User: The target is a GAF domain-containing protein from Hyphomicrobiales, possibly a single domain of it.

Target sequence: MSEMSPHTAPVAQDPELVARIEAILNTLLDATGASRGTFRADDPARGWQADTPCAEVLRHDAPTMMNDASVNHRAAATIQWIIRTGEILKQEDLTKVEADPPWQLIQIFKAKSQMVGPVYKGDWVYGWVSAHDVTGPRPWTDADETAMKQAMAEVGALVL

Starting minibinder: SDEEAYRKRMYNEVLKRYNSLKKIYNKTEELKENTDDEEETKEYEEQLKNVEEDIKEAIEELEELQ

Co-folded model of the target and the binder:
Amino acid sequence: MSEMSPHTAPVAQDPELVARIEAILNTLLDATGASRGTFRADDPARGWQADTPCAEVLRHDAPTMMNDASVNHRAAATIQWIIRTGEILKQEDLTKVEADPPWQLIQIFKAKSQMVGPVYKGDWVYGWVSAHDVTGPRPWTDADETAMKQAMAEVGALVL
Amino acid sequence: SDEEAYRKRMYNEVLKRYNSLKKIYNKTEELKENTDDEEETKEYEEQLKNVEEDIKEAIEELEELQ
């Protein structure tokens, strides 16, 4: 019983598109058991700036990140690692990582673990899909990564 | 004009950031007030200082975009 944020509409100029992204994120959460799914991208033509999620779905009473623009997520060590490596980031315990997430993700938005996958436009990381777990540290299995790859592909097909 | 429209859009984006930073500041103060751990208090104080600097920068940007 996640609360769907009513604030997704202010940053979404195409509610049908946002609803389709939310459906993809819901499938990701169903497959992984995670607490929060987000999609972020920088696309001025769509009115998207990655510091606020383009779409978000919530479980486990996870706090919403919609309408927060206080963090430069693309500059975060985690996203820069993804840009540098091209790989899916899997962090079982956010207190024991080499690429630090923003402190707000841990302290304000209560993430304990995360998996993050890039969505490419050519060679550019156009955006990324995140799965956060707020209930505790957890491994991200091969099945979880497969679900993330599917979400990344489906979002890319919708927005690119 | 295109320049006037761009300036207005940038103003609104910085304003959204400024408002977000104020909310983060207040929530971080709340977290600091609710902990007895000296190390956590020190971390929150450092985070509050950094957020305050970001707020100040946002105010300056808003003033330039008016």

How does this design sit on the target?

Reply: The binder's first helix lies against a target loop. Its Lys16 touches target Ala69, and its Leu21 touches target Ser70. Binder Ser20 nestles against target Asp68, Ala69 and Ser70, hydrogen bonding to the backbone of Asn67 and Ala69. Both binder helices also meet a target helix bearing Trp103, Gln107 and Ile108. All structures and binding changes here are predictions, not measurements.

User: Taking the best design so far as the parent, what does R17Q+K27E do?

Reply: In the first helix, binder Arg17 grazes target Ala69 and Ser70, and binder Lys27 rests on target Ile108. Predicted binding is sharply reduced, and no reliable pose emerges. The shift toward negative charge may suit this partly acidic site poorly.

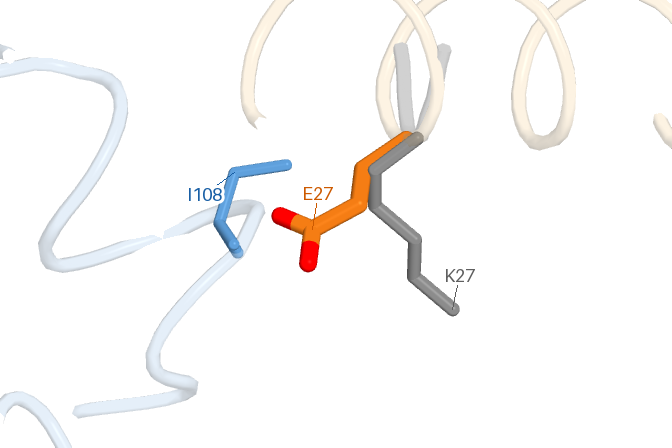
K27E overlaid on the parent's pose by target Ile108, with the old side chain gray, the new one orange and target residues blue. Here and below, any dashes link polar atoms that lie close in one sampled model; the discussion ignores those that don't recur across predictions.

User: What about I24E+L31F?

Reply: Binder Ile24 sits against target Trp103 and Ile108, while binder Leu31, further along the first helix, brushes target Gln107, Ile108 and Lys110. The mutant badly underperforms in silico, with no dependable pose. Putting a charge against a hydrophobic patch is a plausible cause.

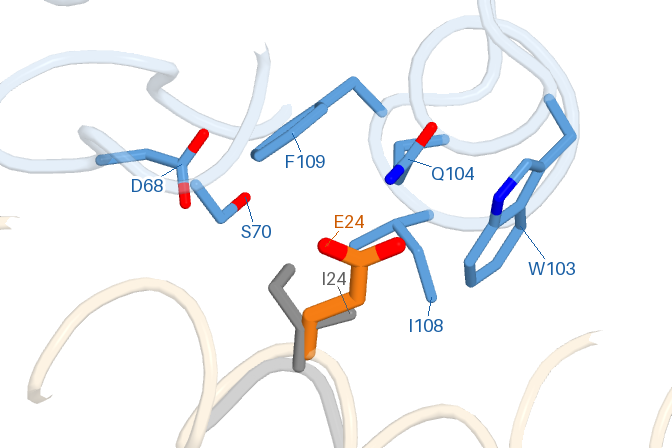
I24E on the parent's pose, with target Asp68, Ser70, Trp103, Gln104, Ile108 and Phe109.

User: And L21E+I24F?

Reply: These alter the binder's contacts with target Ser70 and with Trp103 and Ile108, respectively. Predicted binding falls steeply, and placement becomes uncertain. Either glutamate's charge or phenylalanine's bulk could be responsible.

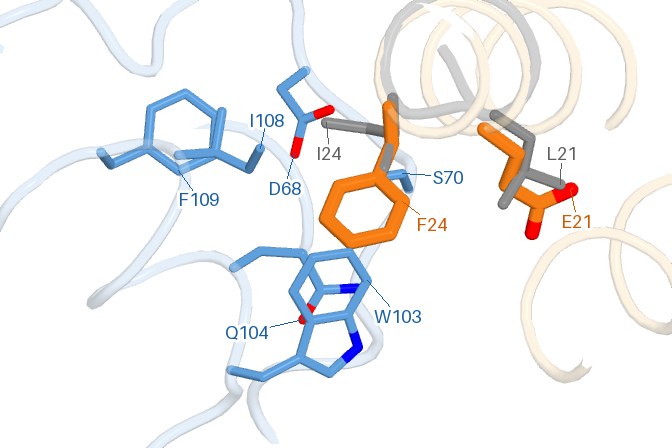
L21E+I24F on the parent's pose, with target Asp68, Ser70, Trp103, Gln104, Ile108 and Phe109.

User: How does K16I+S20Q fare?

Reply: Both original residues touch target Ala69, and the serine bonds to the loop's backbone. This mutant underperforms greatly in silico and finds no convincing pose. Glutamine may be too long to reproduce serine's close hydrogen bonds.

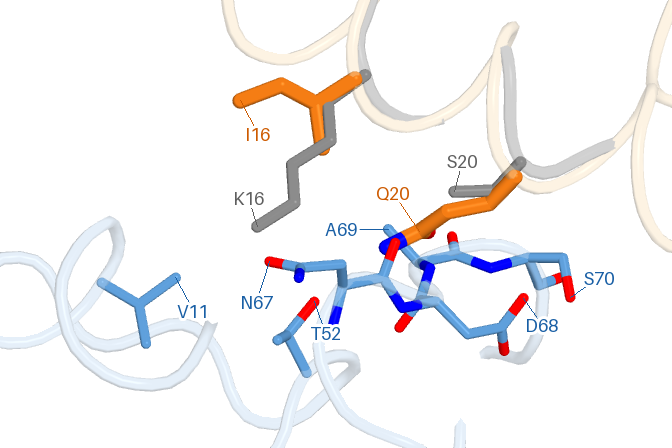
K16I+S20Q on the parent's pose, with target Val11, Thr52, Asn67, Asp68, Ala69 and Ser70.

User: What happens with R17K+Q47L?

Reply: Binder Arg17 skims the target loop, and Gln47, on the binder's second helix, leans on target Trp103. Predicted binding is greatly reduced. There is no trustworthy pose, and the old contacts do not explain the loss.

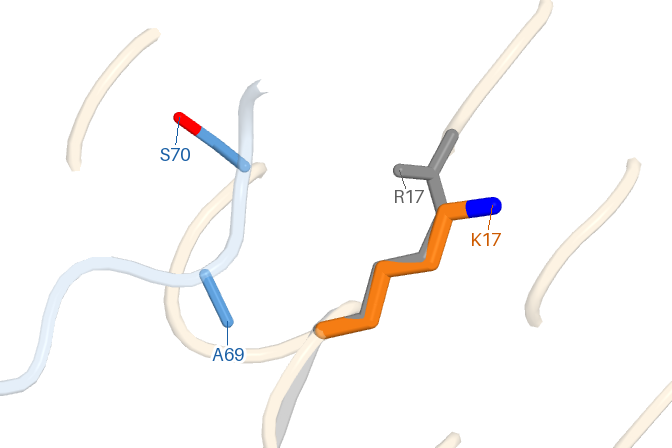
R17K on the parent's pose, with target Ala69 and Ser70.

User: And R17Y+K27L?

Reply: These replace the binder's arginine near the target loop and its lysine on target Ile108. The mutant falls far below the parent in silico, without a clear pose. No acid is added this time, so losing the original side chains may be damaging in itself.

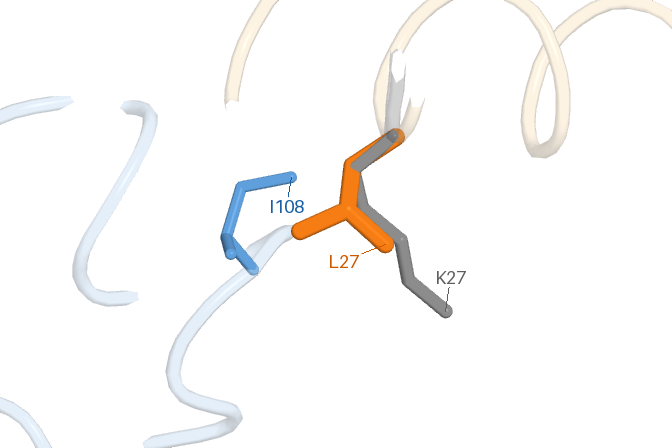
K27L on the parent's pose, with target Ile108.

User: What does R17K+S20N do?

Reply: Both binder positions face target Ala69 and Ser70, with the serine supplying hydrogen bonds. Predicted binding drops heavily, leaving the pose unresolved. Even asparagine may crowd the loop, though R17K could also contribute.

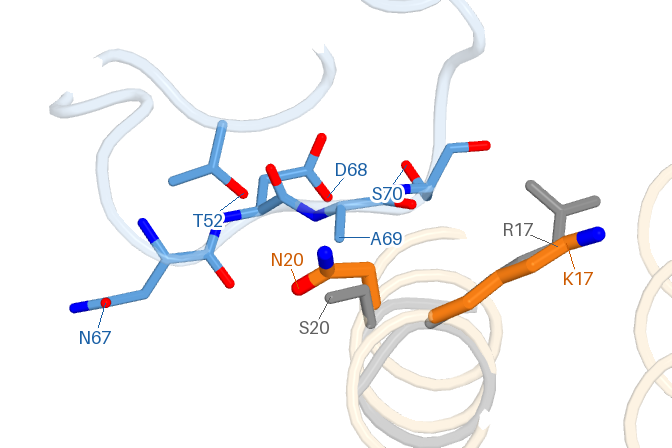
R17K+S20N on the parent's pose, with target Thr52, Asn67, Asp68, Ala69 and Ser70.

User: How about L21A+I24M?

Reply: The binder's leucine meets target Ser70, and its isoleucine meets target Trp103 and Ile108. The pair underperforms severely in silico, with no reliable placement. Both replacements are nonpolar, suggesting that size and shape matter too.

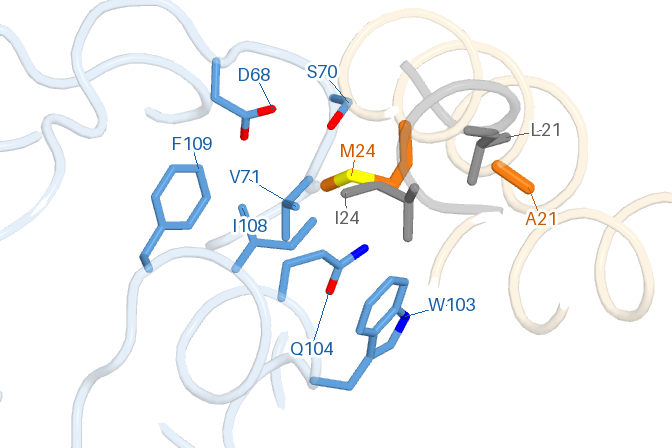
L21A+I24M, with target Asp68, Ser70, Val71, Trp103, Gln104, Ile108 and Phe109.

User: And S20Q+L31Q?

Reply: Binder Ser20 bonds to the target loop, while binder Leu31 just reaches the target helix. Predicted binding is much reduced, and no credible pose appears. S20Q is again a suspect, although it is not isolated.

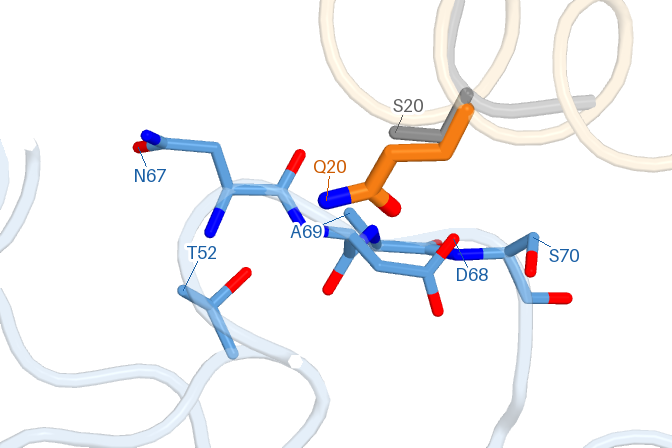
S20Q on the parent's pose, with target Thr52, Asn67, Asp68, Ala69 and Ser70.

User: What about T28V+L31F?

Reply: In the binder's first helix, Thr28 touches target Trp103, and Leu31 lies at the interface's edge. Predicted binding is essentially unchanged, so the parent stays. Binder Val28 keeps the tryptophan contact, and Phe31 settles against target Gln107 and Ile108. Target Gln107 also gains packing from binder Tyr44 and a hydrogen bond from binder Gln47. Valine probably mimics threonine's shape, but the added contacts bring no evident benefit.

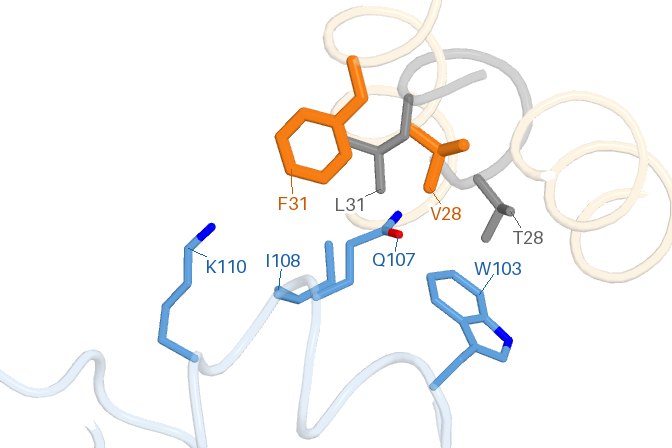
T28V+L31F, with target Trp103, Gln107, Ile108 and Lys110.

User: How does I24K+Y44F do?

Reply: Binder Ile24 covers the hydrophobic patch, and second-helix Tyr44 hydrogen bonds to target Gln107. In silico, the mutant underperforms by a wide margin and lacks a dependable pose. Lysine's charge probably suits the patch poorly, and phenylalanine lacks tyrosine's bonding hydroxyl.

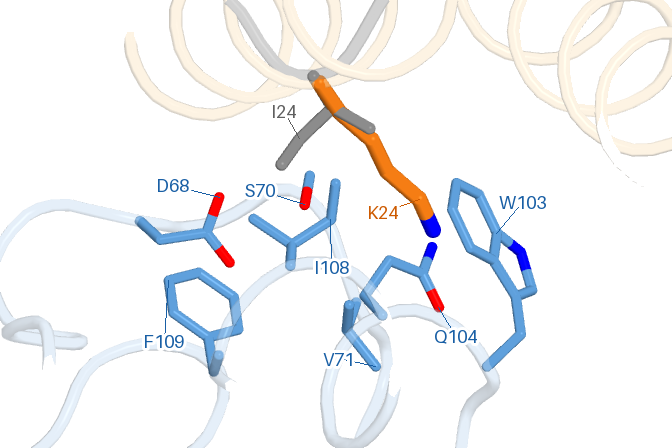
I24K on the parent's pose, with target Asp68, Ser70, Val71, Trp103, Gln104, Ile108 and Phe109.

User: And E13I+L21I?

Reply: In the first helix, binder Glu13 has no steady partner, and binder Leu21 touches target Ser70. The mutant strongly outperforms in silico and becomes the parent. Binder Ile13 reaches target Gln49, while Ile21 keeps the serine contact. The pose shifts, and binder Arg17 forms a salt bridge with target Asp51 and lies against Ser70 and Asn72. Binder Ser20 loses its bond to target Asn67 and its packing against Asp68, and binder Ile24 leaves target Trp103. The new packing and salt bridge plausibly outweigh those losses, though neither mutation can be credited alone.

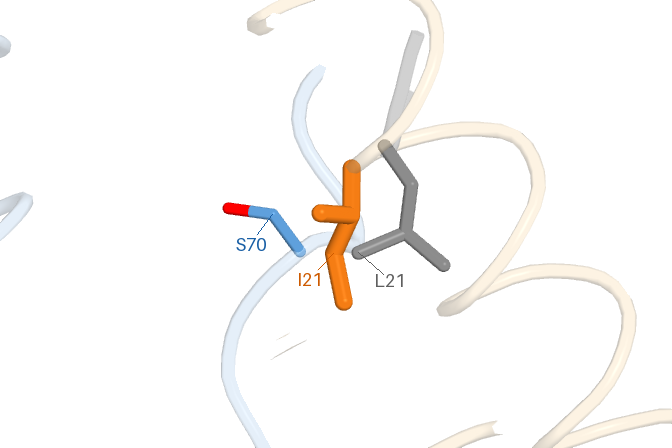
L21I, with target Ser70.

User: What does R17K+N50W do to this parent?

Reply: Binder Arg17 now pairs with target Asp51, and second-helix Asn50 touches target Trp103. Predicted binding is reduced. Binder Trp50 keeps its contact, but Lys17 only grazes target Ala69. The pose shifts, bringing binder Ile24 onto target Trp103, Ile108 and Phe109. Hydrogen bonds disappear between binder Ser20 and target Ser70, and between binder Asp54 and target Trp103 and Gln104. The extra packing apparently cannot replace the lost polar contacts.

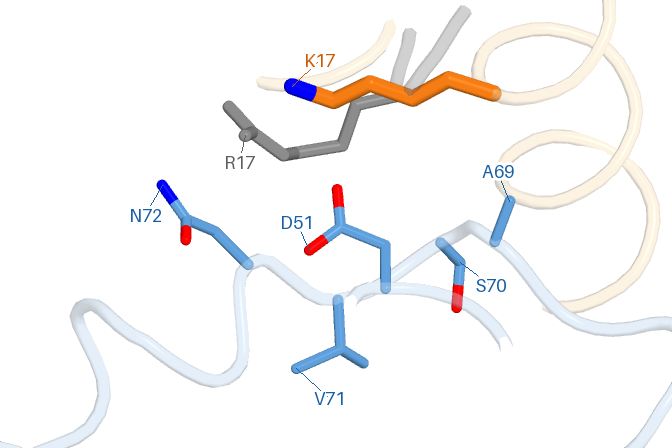
R17K, with target Asp51, Ala69, Ser70, Val71 and Asn72.

User: How about I13Y+S20F?

Reply: Binder Ile13 rests on target Gln49, while binder Ser20 now hydrogen bonds to target Asp68 and the backbone of Ala69 and Ser70. The mutant underperforms in silico. Both new rings touch their predecessors' partners, and binder Ile24 gains target Ile108, but losing serine's hydrogen bonds likely costs more.

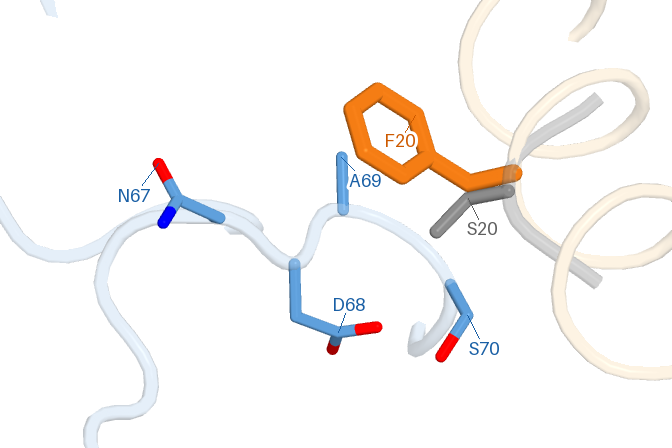
S20F, with target Asn67, Asp68, Ala69 and Ser70.

User: And S20D+D54L?

Reply: Binder Ser20 bonds to the target loop, and second-helix Asp54 bonds to target Trp103 and Gln104. A large reduction in predicted binding follows. In a different pose, binder Asp20 touches target Ser70 and binder Leu54 touches target Ile108, without those hydrogen bonds. Repulsion from target Asp68 may add to the cost.

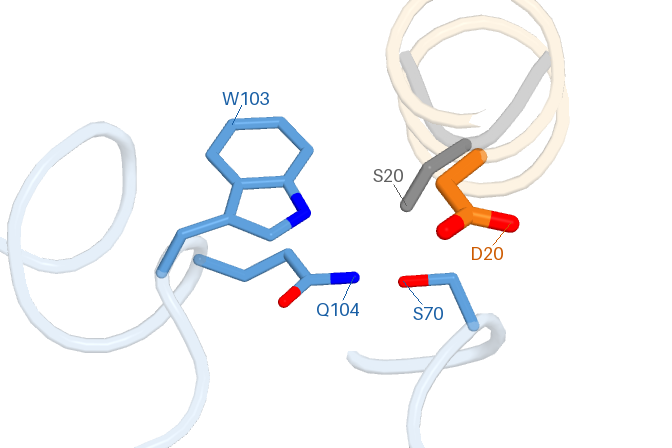
S20D, with the parent laid onto the new pose beside target Ser70, Trp103 and Gln104.

User: What happens with R9Y+Q47M?

Reply: Binder Arg9, early in the first helix, has no steady contact, and binder Gln47 lies against target Trp103 and Gln107. Predicted binding is improved, and both mutations are kept. Binder Tyr9 meets target Pro44. Binder Met47 retains glutamine's partners and, like binder Ile24, gains target Ile108. A ring against proline and a flexible nonpolar chain on the hydrophobic patch could each help.

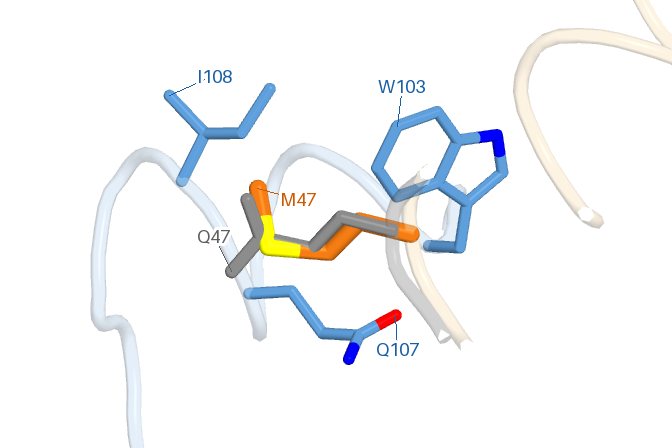
Q47M, with target Trp103, Gln107 and Ile108.

User: Which design is best overall?

Reply: The one carrying R9Y+E13I+L21I+Q47M, which far outperforms the start in silico and has a confidently modelled interface.

Its sequence: SDEEAYRKYMYNIVLKRYNSIKKIYNKTEELKENTDDEEETKEYEEMLKNVEEDIKEAIEELEELQ

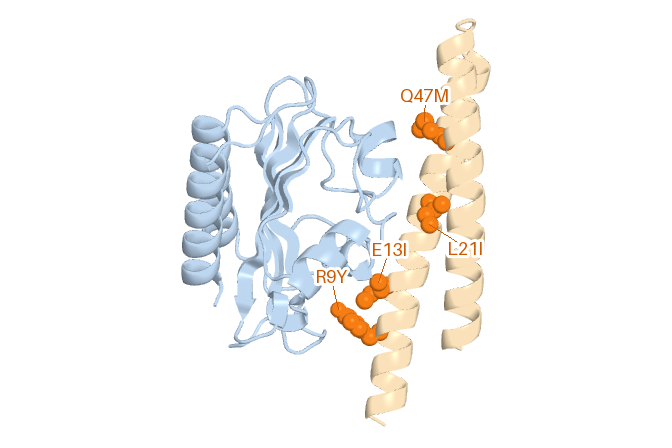
The final complex, with the target pale blue, the binder pale orange and side chains that differ from the start as orange spheres.

User: What does this target want from a binder?

Reply: Along the target's loops, the predictions favor a small hydrogen-bonding serine at binder position 20 and an arginine at 17 that reaches target Asp51. Around them, they favor tyrosine at 9 and isoleucines at 13 and 21, against target Pro44, Gln49 and Ser70, respectively.

At the target's Trp103 and Ile108 patch, they favor the binder's nonpolar Ile24, Met47 and Val51. Polar partners border it: binder Asn50 bonds to target Gln107, binder Asp54 bonds to target Trp103 and Gln104, and binder Glu43 forms a salt bridge with target Lys110.

Because the mutations come in pairs, single-position preferences remain inferences. Still, the predictions argue against replacing binder Arg17, even with lysine, enlarging Ser20, putting charge or a different shape at 24, or trading hydrogen bonds for hydrophobic bulk.